# Mutating a nanobody against UPF0235 protein EYP17_06265

The target was the bacterial UPF0235 protein EYP17_06265.

Target sequence: MCIRVRVVPRAKEDKIEGFSPDRILRVRVAAPLEKNRANERLVRVLANALEVARSQVRIVVGRTAREKVVEVKGADPGALERLG

Starting nanobody, numbered sequentially rather than by an antibody scheme: QVQLVETGGGLVQPGGSLRLSCTASGFTFSGEAMNWVRQAPGKGLEWLSGINAYTGRTYYADSVKGRFTISRDNAKNTLYLQMNSLQPDDTAVYFCAKQAPGVPYQPGNIGGLDYWGQGTQVTVSS

Here is the predicted structure of the unmutated complex.
Amino acid sequence: MCIRVRVVPRAKEDKIEGFSPDRILRVRVAAPLEKNRANERLVRVLANALEVARSQVRIVVGRTAREKVVEVKGADPGALERLG
Amino acid sequence: QVQLVETGGGLVQPGGSLRLSCTASGFTFSGEAMNWVRQAPGKGLEWLSGINAYTGRTYYADSVKGRFTISRDNAKNTLYLQMNSLQPDDTAVYFCAKQAPGVPYQPGNIGGLDYWGQGTQVTVSS
Repeated sequence: MCIRVRVVPRAKEDKIEGFSPDRILRVRVAAPLEKNRANERLVRVLANALEVARSQVRIVVGRTAREKVVEVKGADPGALERLG
Repeated sequence: QVQLVETGGGLVQPGGSLRLSCTASGFTFSGEAMNWVRQAPGKGLEWLSGINAYTGRTYYADSVKGRFTISRDNAKNTLYLQMNSLQPDDTAVYFCAKQAPGVPYQPGNIGGLDYWGQGTQVTVSS
């Protein structure tokens, strides 16, 4: 499955804030965008929240942008709804 | 250094209630799934309950479902277990334990827990 994500970098803490009305998941990460640092943090946060391995989570679009598309393999059917 | 410290154990009469606390330090508490496990005298470890990181989704063993409630307060780095309707066979040492990072959380899998507290004794007796 794919998730549209809006990343808020340089946050005080990692946090999943939920979906906007247009179904973009807002995620705060305690890392800067540059040099893959926010991306590594985002993958870890989503993997933990979805209860999947990090290798099941990949950024497929927008690796250098705040708006990204993330592919998740093998998450259970209710996983997205638990993100809020 | 990861530390987990359980408090709140004690002696209670059958049917009574206790609330256990586990204060955590040395890791990012909000980012890790947390668990309660107990060990009755002369018995093996029994996983009781878990709570996921970020989502707060809770899980319970059938033996405690409906009587025990797990919760966490990330601002205080504290995990809780509210125990109601206690019976003599709930007598045990109760541990909090942290899910190992980098492994998908499998509720009930004690092998995935990397750090444990020293435990707090709960005794249910007349």

Nothing was measured at the bench; all structures and effects on binding are a model's predictions.

## 1. Y54F + Q106N

Y54F + Q106N ranked better than the starting design and became the current lead. In the binder's CDR2, Tyr54 lay against target Asp14, in a loop, and Val45, Asn48 and Ala49, in a helix. Phe54 kept those contacts without the hydroxyl, which may suit a partly nonpolar patch. In CDR3, neither Gln106 nor Asn106 touched the target consistently. The gain could not be assigned to either mutation alone.

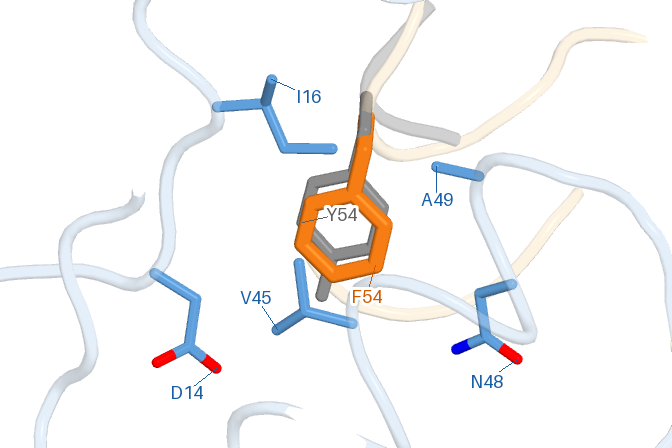
Y54F near target Asp14, Ile16, Val45, Asn48 and Ala49, with the old side chain gray, the new one orange and target residues blue. Only one of the repeated predictions is pictured each time, with dashes for its possible hydrogen bonds; only those that persist from model to model count as bonds in the text.

## 2. G31A + P104V

G31A + P104V was a poorer predicted binder than the current lead and was dropped. In CDR1, Ala31 preserved the backbone hydrogen bond from Gly31 to target Asn48. In CDR3, Val104 rested on target Val52 and Ala53, as Pro104 had. The contacts did not explain the decline, though replacing either glycine or proline can alter a loop's preferred shape.

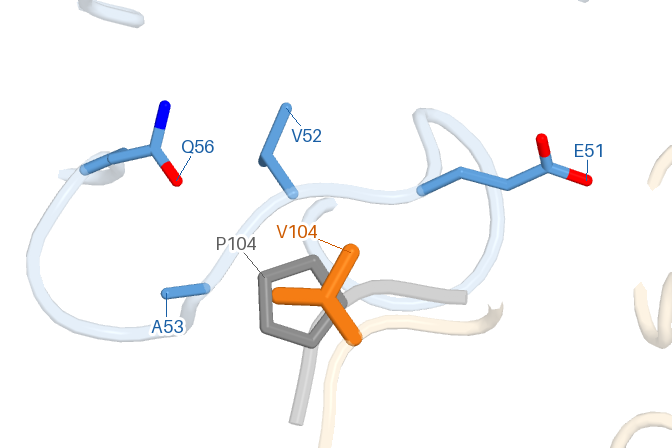
P104V beside target Glu51, Val52, Ala53 and Gln56.

## 3. N52Y + Y105R

The predicted effect of N52Y + Y105R was strongly negative. In the current lead, CDR2 Asn52 hydrogen-bonded to target Glu51 and the backbone of target Asn48, while CDR3 Tyr105 lay against that same glutamate. The mutant could not be placed reliably on the target. A bulky tyrosine may be unable to reproduce the short amide's bonds, and any attraction between Arg105 and the glutamate was apparently not enough to rescue the pair.

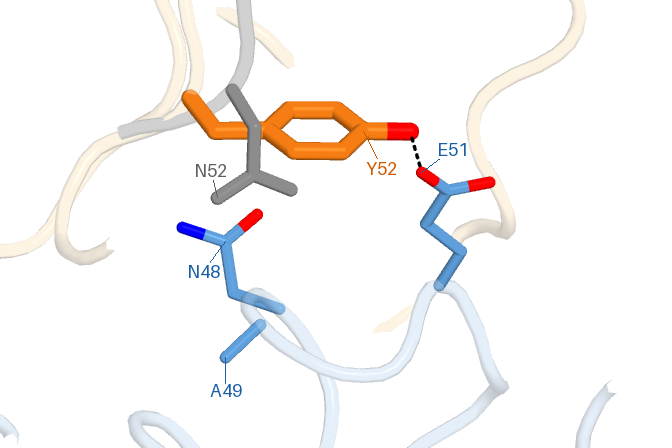
N52Y with target Asn48, Ala49 and Glu51.

## 4. N52M + F54I

N52M + F54I ranked far worse, leaving the current lead in place. Its binding geometry was uncertain, so only the old contacts offered clues. Methionine lacks the amide with which binder Asn52 bonded to target Asn48 and Glu51, and branched isoleucine lacks the flat face that Phe54 presented to the target helix. Either loss could have been responsible.

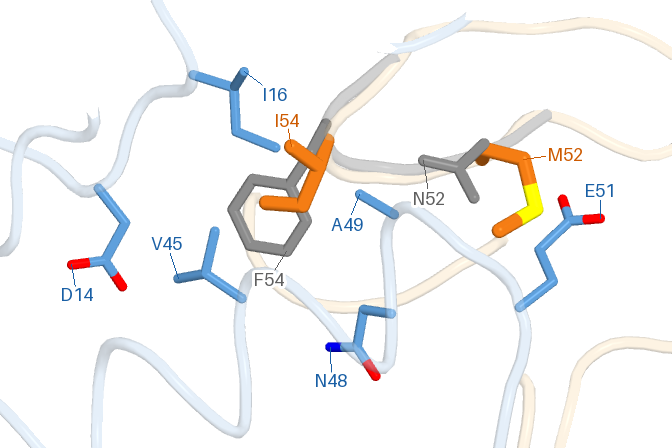
N52M + F54I laid onto the earlier design's pose, with target Asp14, Ile16, Val45, Asn48, Ala49 and Glu51.

## 5. R57G + Y59F

R57G + Y59F was expected to be a much weaker binder and was not kept. In CDR2, Arg57 had leaned on target Arg82 despite their shared positive charge, and Tyr59 had touched and hydrogen-bonded to target Glu51. No dependable complex emerged for the mutant. Losing the arginine's packing, the tyrosine's hydroxyl or both may have outweighed any relief from repulsion.

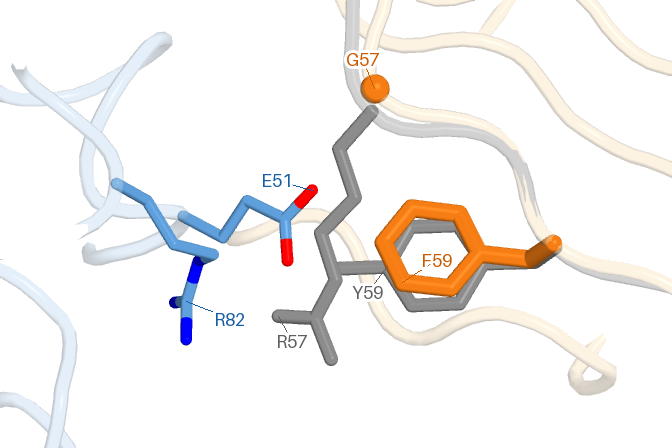
R57G + Y59F superimposed on the earlier design's pose, near target Glu51 and Arg82.

## 6. F54D

On its own, F54D ranked far worse than the current lead. Binder Phe54 had covered target Asp14, Val45, Asn48 and Ala49, whereas the mutant's position was unresolved. Aspartate probably suited this site poorly because it offered little nonpolar surface and would bring a negative charge close to target Asp14.

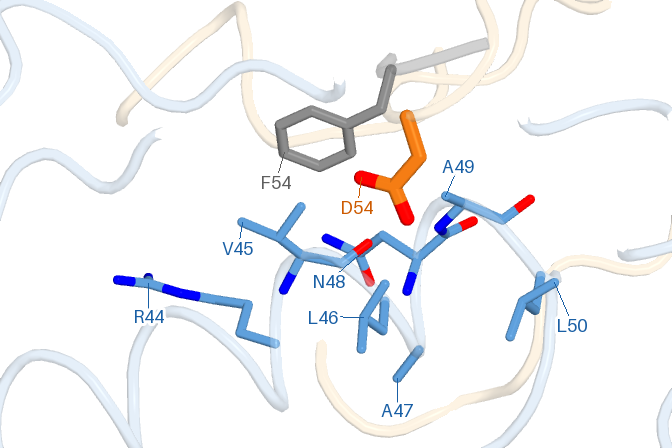
F54D laid onto the earlier design's pose, alongside target residues Arg44 through Leu50.

## 7. G31D + F54L

G31D + F54L had a large negative predicted effect and was set aside. Binder Gly31 had bonded through its backbone to target Asn48, which Phe54 also touched, but the new contacts could not be trusted. Leucine is hydrophobic yet may not match the ring's shape, while aspartate added bulk and charge to CDR1. Their contributions could not be separated.

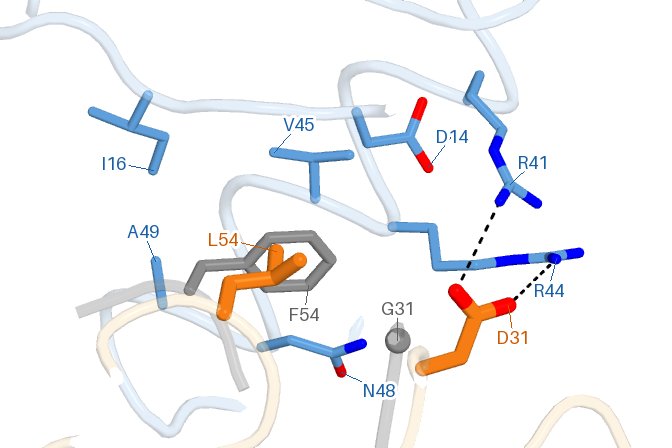
G31D + F54L among target Asp14, Ile16, Arg41, Arg44, Val45, Asn48 and Ala49.

## 8. G31H + R57E

G31H + R57E was a much poorer predicted binder, so the current lead stood. Reversing the charge of binder Arg57 could in principle have created an attraction to target Arg82, but the mutant had no well-defined binding mode. Histidine may have disturbed the bond from binder Gly31 to target Asn48, or Glu57 may have been repelled by target Glu51.

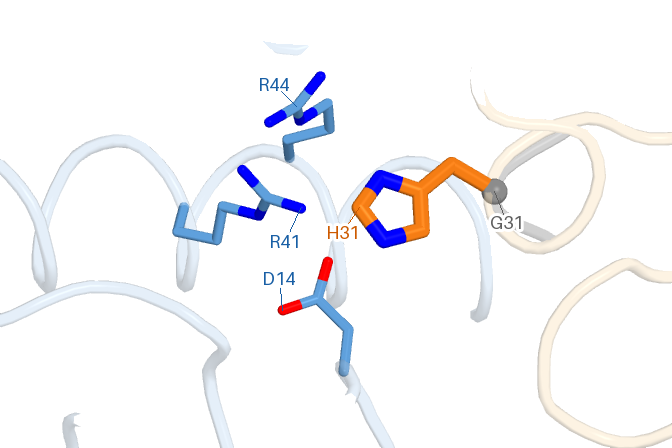
G31H overlaid on the earlier design's pose, with target Asp14, Arg41 and Arg44.

## 9. G112A

G112A ranked far better and joined Y54F + Q106N in the current lead. Neither Gly112 nor Ala112, in the binder's CDR3, made lasting contact with the target, so direct interactions did not account for the gain. Alanine allows fewer backbone conformations than glycine and may have steadied the loop in a shape suited to the site.

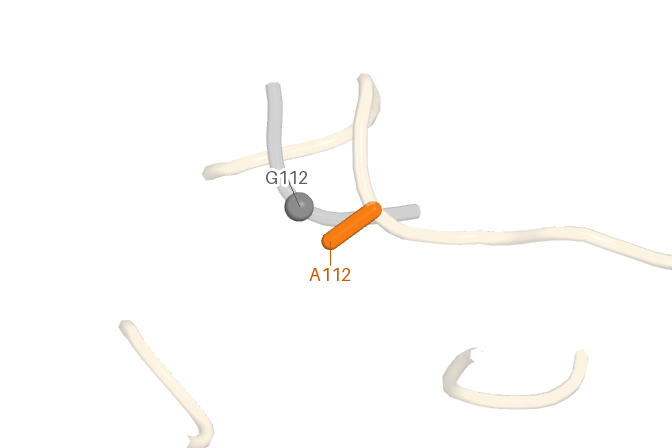
G112A, with no target residue near enough to be drawn.

## 10. F54H

With F54H, the nanobody was expected to be a far weaker binder than the current lead. Its Phe54 had by now also reached target Ile16, in a strand. His54 stayed against target Val45, Asn48 and Ala49 but lost Asp14 and Ile16. This suggested that aromatic character alone was insufficient, and that the smaller, more polar ring covered too little of the patch.

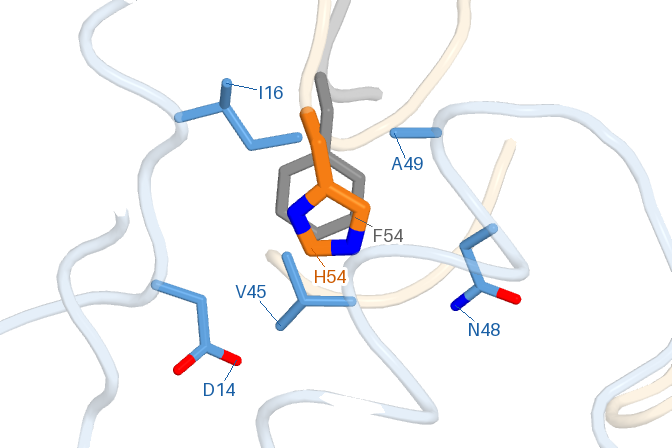
F54H facing target Asp14, Ile16, Val45, Asn48 and Ala49.

## 11. R57Q + P104I

R57Q + P104I ranked far worse and was discarded. In the current lead, binder Arg57 formed a salt bridge with target Glu51 as well as touching target Arg82, and binder Pro104 sat on target Val52 and Ala53. The model gave the mutant no convincing placement. Neutral glutamine cannot form that salt bridge, and isoleucine may have crowded or reshaped CDR3.

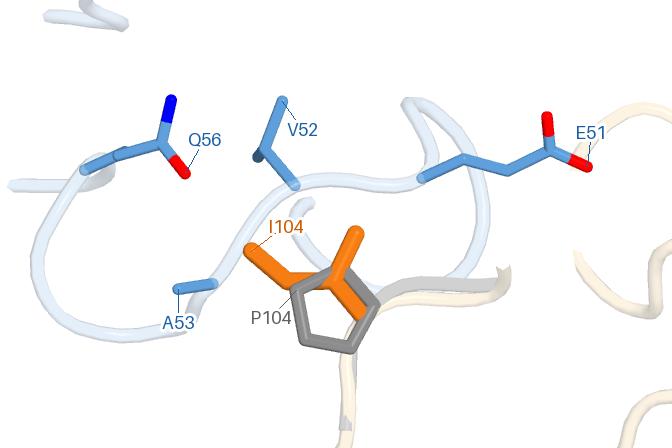
P104I laid onto the earlier design's pose, beside target Glu51, Val52, Ala53 and Gln56.

## 12. F54G

For F54G, the predicted effect was strongly negative, and the current lead was retained. The mutation removed the entire side chain that had spanned target Asp14, Ile16, Val45, Asn48 and Ala49, and the complex became uncertain. Lost packing was the simplest reading, though a more flexible CDR2 could have contributed.

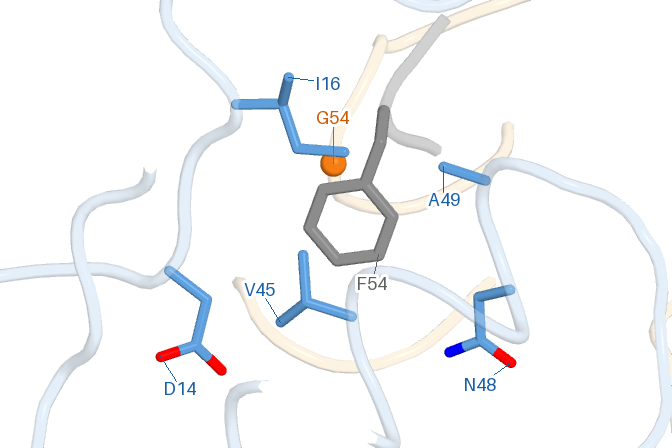
F54G at the patch formed by target Asp14, Ile16, Val45, Asn48 and Ala49.

## 13. A100K + P104A

A100K + P104A was a better predicted binder, and both CDR3 mutations were carried into the current lead. Binder position 100 had no persistent target contact before or after, and Ala104 kept the proline's contacts with target Val52 and Ala53. Elsewhere, binder Gly102 gained a backbone-to-backbone hydrogen bond with target Arg54, while binder Phe54 lost touch with target Ile16. The loop may have settled into a more favorable shape, but neither mutation was tested alone.

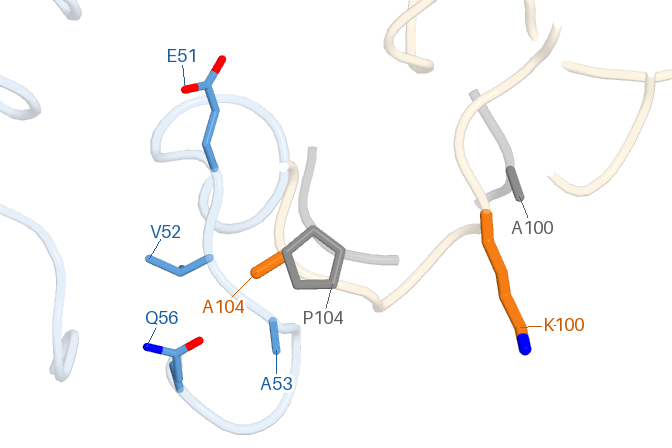
A100K + P104A with target Glu51, Val52, Ala53 and Gln56.

## 14. A104Y + Y105N

Against the current lead, A104Y + Y105N ranked far worse. Binder Ala104 had fitted against target Val52 and Ala53, and binder Tyr105 against target Glu51; where their replacements sat was unclear. Tyrosine may have been too large for position 104, or asparagine too small to replace the ring at 105.

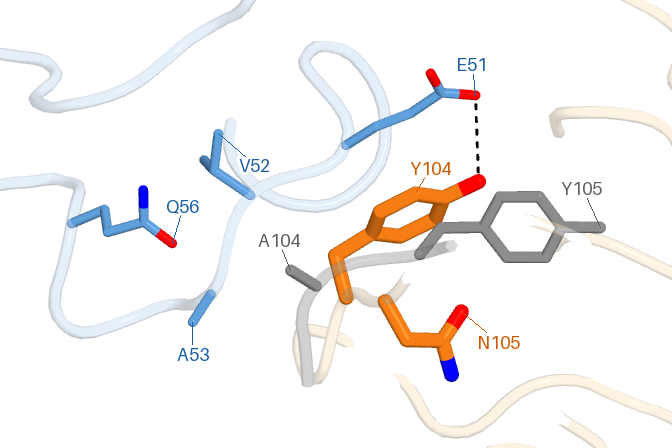
A104Y + Y105N near target Glu51, Val52, Ala53 and Gln56.

## 15. F54L + T55I

F54L + T55I was expected to be a much weaker binder and went no further. In CDR2, Phe54 had covered its usual patch, while Thr55 touched target Ala49 and Arg82. No reliable arrangement was found for the mutant. Leucine's second poor showing hinted that hydrophobicity alone was insufficient at 54, although exchanging threonine's hydroxyl for more bulk could also have hurt.

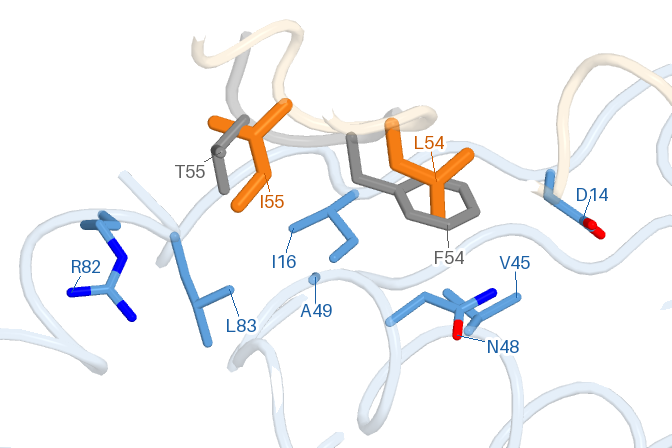
F54L + T55I among target Asp14, Ile16, Val45, Asn48, Ala49, Arg82 and Leu83.

## 16. G102V

The single mutation G102V had a large negative predicted effect and was not adopted. Binder Gly102 had hydrogen-bonded to the backbone of target Arg54, whereas Val102 only grazed target Ala53 and Arg54. A branched side chain probably prevented the close approach or the CDR3 conformation that this bond required.

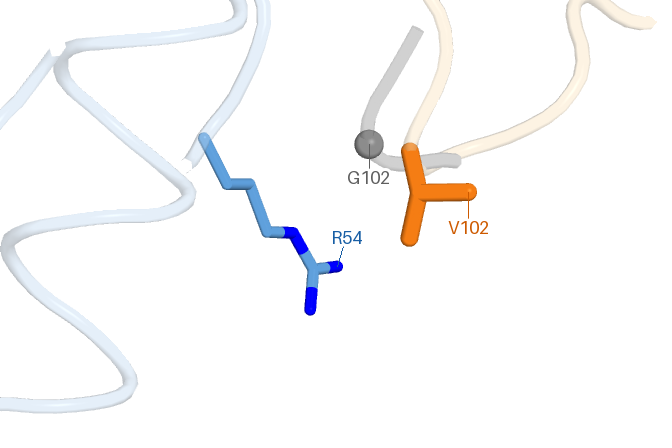
G102V next to target Arg54.

## 17. N52Y + F54M

N52Y + F54M ranked far worse than the current lead, and its orientation on the target was left in doubt. The mutations removed the binder amide that bonded to target Asn48 and Glu51, and put a flexible chain in place of the ring over target Val45 and Ala49. The outcome echoed earlier losses involving these CDR2 positions without isolating either.

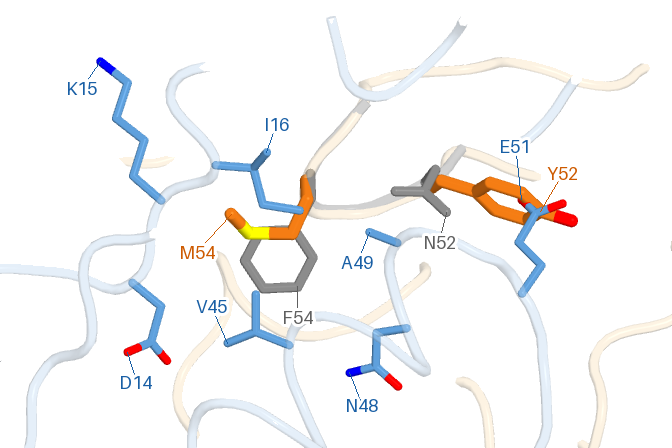
N52Y + F54M superimposed on the earlier design's pose, with target Asp14, Lys15, Ile16, Val45, Asn48, Ala49 and Glu51.

## 18. R57Y

R57Y was a far poorer predicted binder, and the current lead was unchanged. Binder Tyr57 still lay against target Arg82, now without the like charge. Binder Tyr59 gained a hydrogen bond to that arginine, while binder Ala104 lost contact with target Ala53. These shifts did not clearly explain so large a drop. Arg57 may have helped by attracting target Glu51, although their salt bridge appeared only in an earlier lead.

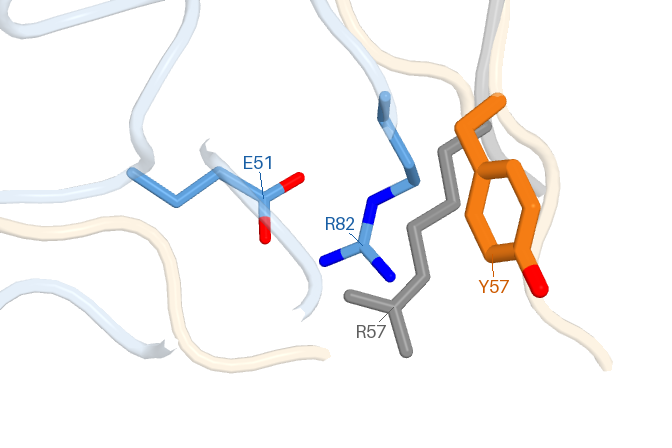
R57Y with target Glu51 and Arg82.

## Final design

The best design overall was mutant 13, carrying Y54F + A100K + P104A + Q106N + G112A. It ranked far better than the starting nanobody, and its interface was predicted with confidence.

Final sequence: QVQLVETGGGLVQPGGSLRLSCTASGFTFSGEAMNWVRQAPGKGLEWLSGINAFTGRTYYADSVKGRFTISRDNAKNTLYLQMNSLQPDDTAVYFCAKQKPGVAYNPGNIGALDYWGQGTQVTVSS

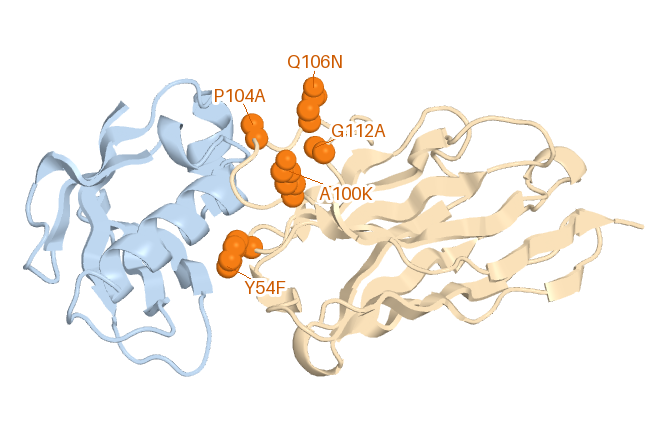
The whole final complex, with the target pale blue, the binder pale orange and side chains that differ from the start as orange spheres.

## What this target wants from a binder

The predictions favored a broad, nonpolar ring at binder position 54, covering target Asp14, Val45, Asn48 and Ala49. Phenylalanine appeared in the best designs, and the starting tyrosine made the same contacts. Aspartate, histidine and glycine were each strongly disfavored; isoleucine, leucine and methionine fared badly too, but only paired mutants tested them.

Around target Glu51, the favored binder had Asn52 and Tyr59 as hydrogen-bond partners and Tyr105 for packing, with Thr55 and Arg57 against target Arg82. Support for most of these came from paired mutations. Every mutant that replaced Arg57 ranked far worse, despite the apparent charge conflict it removed.

Where the binder's backbone met target Asn48 and Arg54, the predictions favored glycine at 31 and, with more direct evidence, at 102. They also favored a compact residue at binder position 104, over target Val52 and Ala53, and alanine at binder position 112, which may support CDR3 without touching the target. On these predictions, the changes to avoid were added bulk at binder positions 31, 102 and 104, loss of the polar groups around target Glu51, and a small or polar replacement for binder Phe54.